The target is a PIN domain nuclease from Streptacidiphilus jiangxiensis, part of a toxin-antitoxin system. Its binding site spans helices and loops, mixing hydrophobic side chains with several acidic ones.

Target sequence: MTSSSLRAVPDASAVLAFVFDEQGAHAVEQLLPVSAIGTDNLTEVLVRCHARGYQRTGQELAADLQALGLQVVNGTTADQAARAAELVHLSKLEKDKHNGRTLARGDGQALALAERLGLPVVTGDTLWTELQHLVQVQIALFR

The starting binder is a nanobody: DVQLVESGGGLVQPGGSLRLSCAASESIFGRGAMAWYRQGPGEQRELVAVIFSSGGTNYADSVKGRFTISRDNAKNMVYLLMSNLRPEDTAVYYCNRFAAEPWGQGTQVTVSS

Predicted complex (target, then binder):
């Protein structure tokens, strides 16, 4: 069990890059012991692991990630949910500026959690860096 | 094609020590985190120790202070030095890149008086 302060909120893409040993995995690896993830984003990670053919159960995979020091933040406050929805909505209002790309629900949830915790968010999605003006925390690309 | 070979298990008395070795293929070893897991009788496989590519480590609370994970990147080897072994450490021990499949055959560690 880690005792250090949290320093980042990775999105599902970042955690998956580590799990699948993809480009940028090394950078994410260094952050995991000081990272927090919400349960909705953890679900996305686990679903995508199973889609890749992993045989371990969701419980086993979640336990493995937590053993690396990744802290699961249980529960979503109503304020956090409302903020996530607002970010998704705002991204849709600007979609023409971003080649039709918008935030998914899980993206909004990761960003809202990061704002709640006052921590930078780490993602592989360049759209998020184009949306920096909408969020109150630093957005970092891990690749 | 065998991509993981765990070795070094055996029968040991409580308080004893063992050193487990894991030879992994380049594709499994990679530059990512390597881990040791164990599965006791009737139990789920659990992560015991991880060593990151940076050299940083993390351990399950049940083994902290008694087990040491290390790696030799040049040889694609991972080791687990187990000290002050207890009967509850009895399990088949497996190594792998974190969360990867498939698994090797594992190596049996039995701690019995």
């Amino acid at each position: 069990m880690t005792s250090s302060s949290l320093r980042a909120v990775p999105d599902a893409s970042a955690v998956l890059a580590f799990v699948f040993d993809e480009q940028g995995a090394h950078a994410v690896e260094q952050l995991l012991p000081v990272s927090a993830i919400g349960t909705d984003n953890l679900t996305e990670v686990l679903v995508r692991c199973h889609a890749r053919g992993y045989q371990r159960t969701g419980q086993e995979l979640a336990a493995d990630l937590q053993a690396l020091g990744l802290q699961v933040v249980n529960g979503t406050t109503a304020d956090q949910a409302a903020r996530a929805a607002e970010l998704v909505h705002l991204s849709k209002l600007e979609k023409d500026k971003h080649n039709g790309r918008t935030l998914a629900r899980g993206d909004g949830q990761a960003l809202a959690l990061a704002e709640r915790l006052g921590l930078p968010v780490v993602t592989g999605d360049t759209l998020w860096t184009e949306l920096q003006h909408l969020v109150q925390v630093q957005i970092a690309l891990f690749r | 094609d065998v991509q993981l070979v765990e070795s070094g298990g055996g029968l040991v008395q409580p308080g004893g020590s063992l050193r487990l070795s894991c030879a992994a293929s380049e594709s499994i070893f990679g530059r990512g985190a390597m881990a040791w897991y164990r599965q006791g009788p009737g139990e789920q496989r659990e992560l015991v120790a991880v060593i990151f590519s940076s050299g940083g480590t993390n351990y399950a609370d049940s083994v902290k202070g008694r087990f040491t994970i290390s790696r030799d990147n040049a040889k694609n080897m991972v080791y687990l030095l187990m000290s002050n072994l207890r009967p509850e450490d009895t399990a088949v021990y497996y190594c792998n890149r974190f969360a990867a499949e498939p698994w090797g055959q594992g190596t049996q560690v039995t701690v019995s008086s």

Numbering runs sequentially along each chain, not by an antibody scheme. All structures and binding effects here are computed; none is measured. Each round alters the parent sequence, meaning the best nanobody so far.

Round 1 makes G32Y in CDR1, and the predicted effect is negative. Gly32 only grazes the target's Asp21 and Glu29. With tyrosine there is no reliable pose, so any crowding by the ring is conjecture.

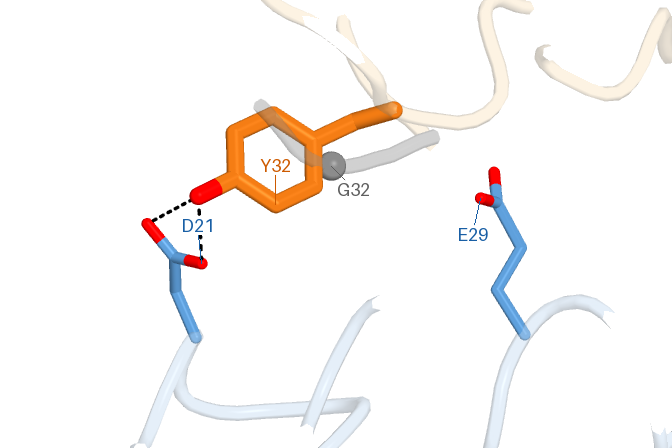
G32Y near the target's Asp21 and Glu29, with the old side chain gray, the new one orange and target residues blue. Here and below, any dashes link polar atoms that lie close in one sampled model; the text follows the consensus of the predictions, so the two can differ.

Round 2 combines F52V + A99Y, and the modelled interface deteriorates sharply. In CDR2, Phe52 lies against the target's Glu29, Pro33 and Leu68; in CDR3, Ala99 touches its Tyr54. The variant cannot be placed with confidence, and either change could be responsible.

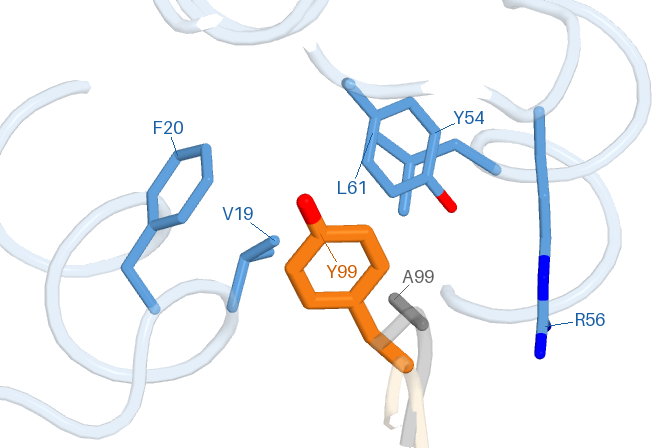
A99Y with the target's Val19, Tyr54, Arg56 and Leu61.

In round 3, G32K + N58K is predicted to bind better. Lys32 forms a salt bridge with the target's Asp21, a charge pairing glycine cannot offer. In CDR2, position 58 trades a hydrogen bond to the target's Ala67 backbone for packing against Leu68. Both lysines enter the parent sequence, though their contributions cannot be separated.

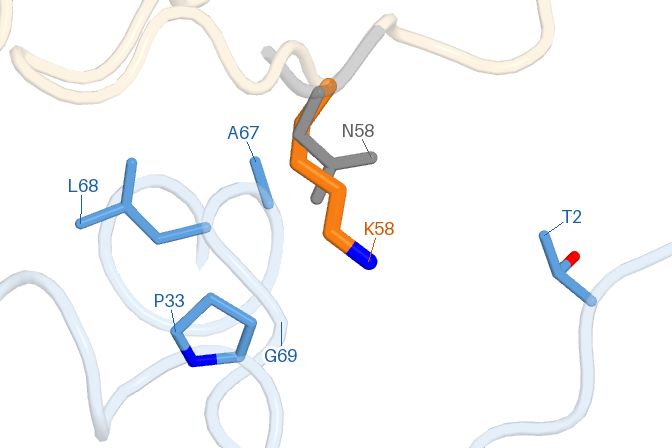
N58K beside the target's Pro33, Ala67 and Leu68.

Round 4 tries F52L, which is computed to be favorable and is kept. Leucine holds the contact with the target's Glu29 but gives up Pro33 and Leu68, while the binder's framework Tyr37 gains a hydrogen bond to the target's Asp64. A somewhat smaller hydrophobic side chain may let the binder settle differently.

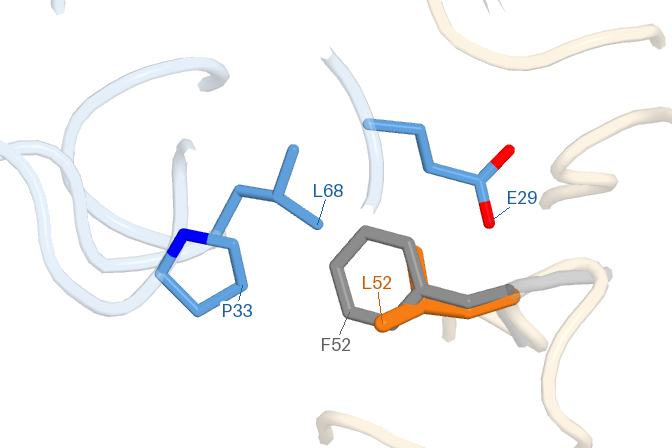
F52L with the target's Glu29, Pro33 and Leu68.

With S53V + R97K in round 5, the predicted effect is strongly negative. Ser53 in CDR2 hydrogen-bonds to the target's His26 and Glu29; valine, lacking a hydroxyl, keeps only packing and the backbone bond to Glu29. Arg97 in CDR3 bonds to the target's Val19 backbone and rests against Asp21, whereas lysine finds no lasting partner despite its identical charge. Both losses may matter.

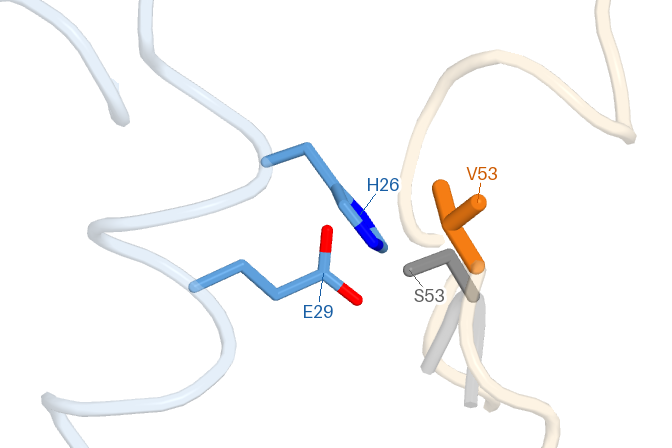
S53V next to the target's His26 and Glu29.

Round 6 introduces A33N in CDR1, and the design is predicted to bind much worse. Like alanine, asparagine touches the target's Phe18 and Glu29. However, the binder's Arg97 and Ala99 lose their hydrogen bonds to the target's Val19 and Tyr54, suggesting that the larger, polar side chain displaces CDR3.

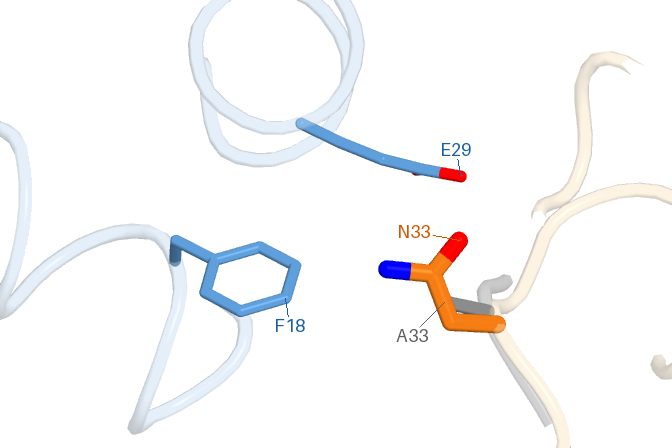
A33N beside the target's Phe18 and Glu29.

Round 7 tests S53I alone, and the modelled interface deteriorates greatly. Isoleucine leans on the target's His26 but retains none of serine's hydrogen bonds, not even the backbone one to Glu29. Hydrophobic bulk seems a poor substitute for a hydroxyl facing a carboxylate.

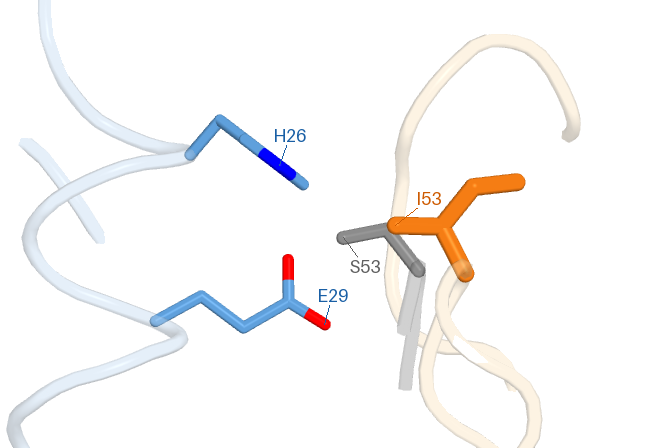
S53I with the target's His26 and Glu29.

In round 8, K58N + A99G is computed to be highly unfavorable. Asn58 swaps packing on the target's Leu68 for its original bond to Ala67, and Gly99 keeps alanine's backbone bond to Tyr54. Yet the binder's Glu101 lets go of the target's Tyr54, Gln55 and Arg56. Glycine may loosen CDR3, although the reversion could also contribute.

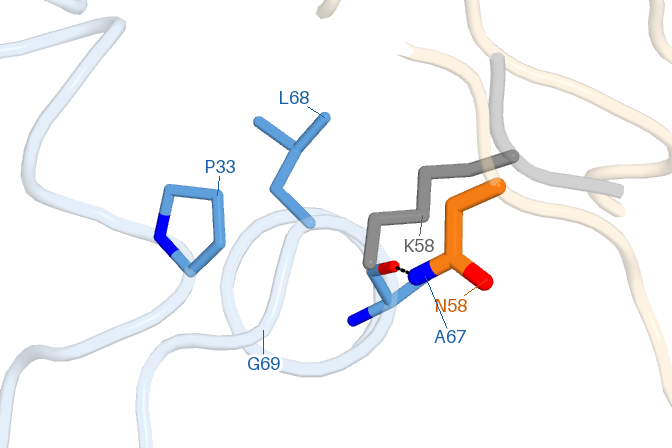
K58N near the target's Ala67 and Leu68.

Round 9 pairs V50Y + S53D, with a strongly negative predicted effect. Val50 in CDR2 just brushes the target's Leu68, and Ser53 bonds to its His26 and Glu29. No trustworthy pose emerges for the variant. Repulsion between aspartate and Glu29 is plausible, as is crowding by tyrosine, but neither is shown.

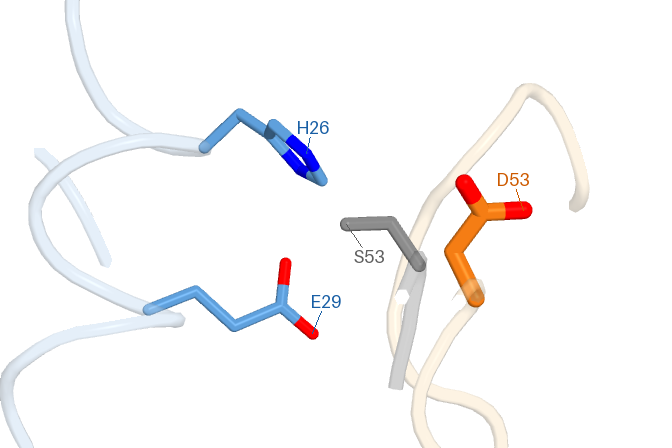
S53D beside the target's His26 and Glu29.

R31K + S53R, in round 10, is predicted to bind worse. Arg31 in CDR1 hardly reaches the target's His26 and Glu29, and lysine makes no persistent contact. Arg53 touches His26 and keeps the backbone bond to Glu29, but serine's side-chain bonds disappear. The binder's Arg97 also slips off the target's Asp21.

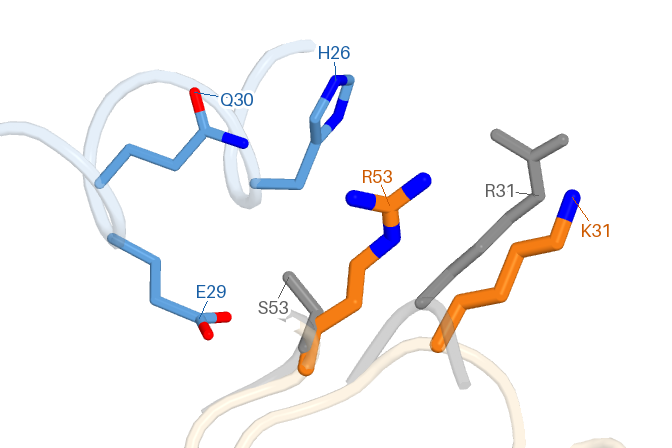
R31K + S53R with the target's His26, Glu29 and Gln30.

Round 11 makes R97D, and the modelled interface deteriorates severely. Aspartate loses arginine's hold on the target's Val19 and Asp21, and the binder's Ala99 and Glu101 shed contacts too, despite a new bond from its Tyr37 to the target's Arg56. Since lysine also fails to engage here, arginine's reach and guanidinium group probably matter beyond charge.

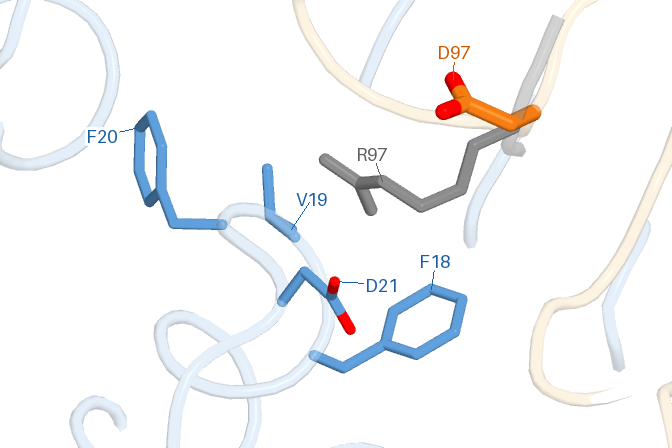
R97D near the target's Phe18, Val19 and Asp21.

For A33K + S53Q in round 12, the predicted effect is very negative. Lys33 reaches further than alanine, bonding to the target's Phe18 backbone and forming a salt bridge with Asp21. Meanwhile the binder's Lys32 loses that bridge, and its Tyr37 and Arg97 lose hydrogen bonds. Gln53 bonds to the target's His26 but abandons Glu29. The new contacts appear to come at the expense of established ones.

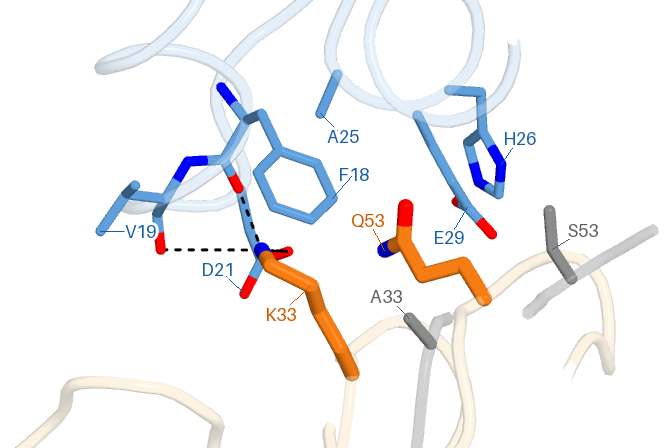
A33K + S53Q with the target's Phe18, Asp21, His26 and Glu29.

Round 13 tries A99V, and the modelled interface improves. Valine preserves the backbone bond to the target's Tyr54 and adds packing against Val19, Leu61 and Asp64. Its compact branch likely fills a largely hydrophobic space that alanine leaves open. Val99 joins the parent sequence.

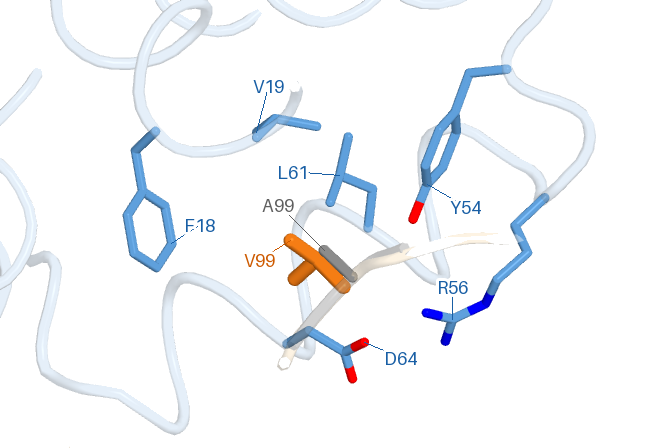
A99V among the target's Val19, Tyr54, Leu61 and Asp64.

In round 14, R31G + V50I is computed to be favorable, and both changes carry forward. Gly31 replaces arginine's marginal contacts with a backbone hydrogen bond to the target's His26. Ile50, one carbon larger than valine, sits against the target's Ala67 and Leu68, and the binder's Leu47 gains contact with the target's Asp64. Either backbone freedom or fuller packing could explain the gain.

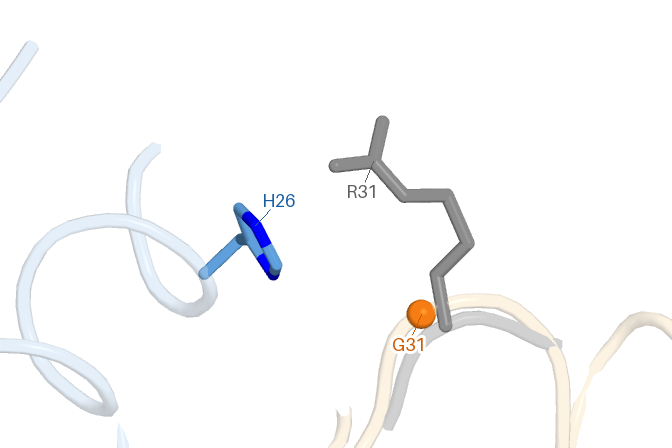
R31G beside the target's His26.

Round 15 applies G31R + V99P, which is predicted to bind far worse. Arg31 forfeits glycine's bond to the target's His26. Proline still contacts the target's Val19 and Leu61 and adds Phe18, but the backbone bond to Tyr54 vanishes, consistent with proline's missing amide hydrogen. The binder's Ala33, Leu47 and Arg97 also lose contacts, and neither change can be singled out.

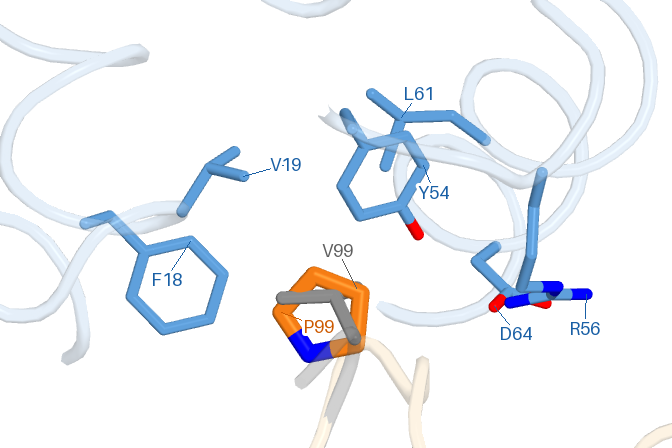
V99P with the target's Phe18, Val19, Tyr54 and Leu61.

Round 16 takes S53R by itself, and the predicted effect is negative. Arginine touches the target's His26 and keeps the backbone bond to Glu29, but forms no salt bridge to replace serine's side-chain bond. Opposite charge seems insufficient without suitable geometry.

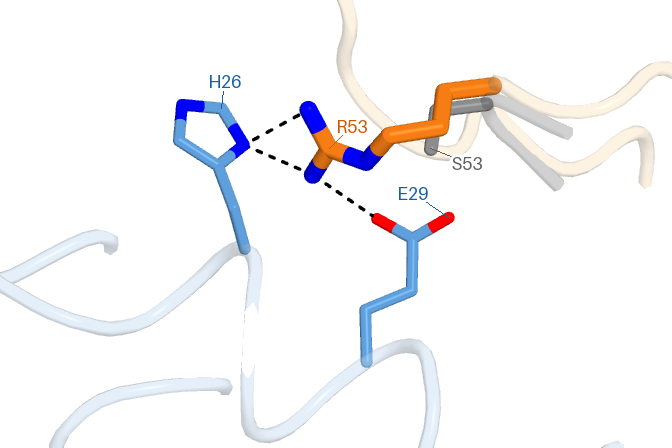
S53R next to the target's His26 and Glu29.

The best design overall comes from round 14 and carries R31G + G32K + V50I + F52L + N58K + A99V. It has a confidently modelled interface and is predicted to bind far better than the start.

Final sequence: DVQLVESGGGLVQPGGSLRLSCAASESIFGGKAMAWYRQGPGEQRELVAIILSSGGTKYADSVKGRFTISRDNAKNMVYLLMSNLRPEDTAVYYCNRFVAEPWGQGTQVTVSS

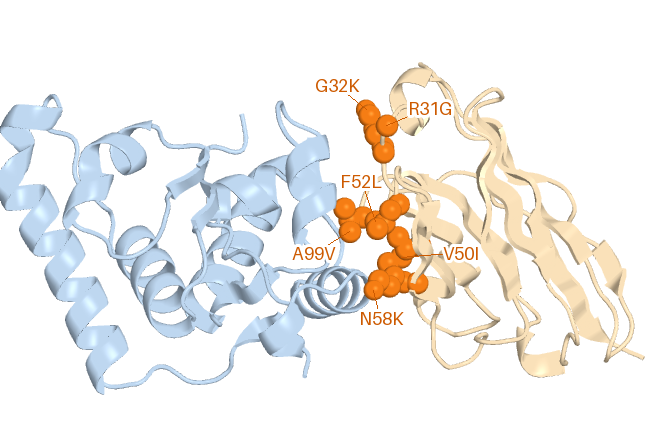
The final complex, with the target pale blue, the binder pale orange and side chains that differ from the start as orange spheres.

Against the target's polar residues, the predictions favor binder Ser53 bonding to Glu29, Lys32 pairing with Asp21, and Gly31 offering its backbone to His26. Binder Arg97 and Glu101 grip the target's backbone at Phe18 and Val19 and at Gln55 and Arg56, respectively, while Tyr37 bonds to the target's Asp64.

For packing, they favor medium aliphatic side chains: binder Ile50 and Leu52 near the target's Leu68, and Val99 against its Val19 and Leu61. The unchanged Phe98 covers the target's Phe18 and Leu68. Support for Gly31, Lys32 and Ile50 comes only from paired changes, as it does for Lys58, which has no steady contact in the final model.

The predictions argue against enlarging Ala33, replacing Ser53 or Arg97, and placing tyrosine at binder position 32. Less certainly, they disfavor tyrosine at 50, valine at 52, and glycine, proline or tyrosine at 99. Overall, they favor modest additions to packing that leave the binder's key hydrogen bonds intact.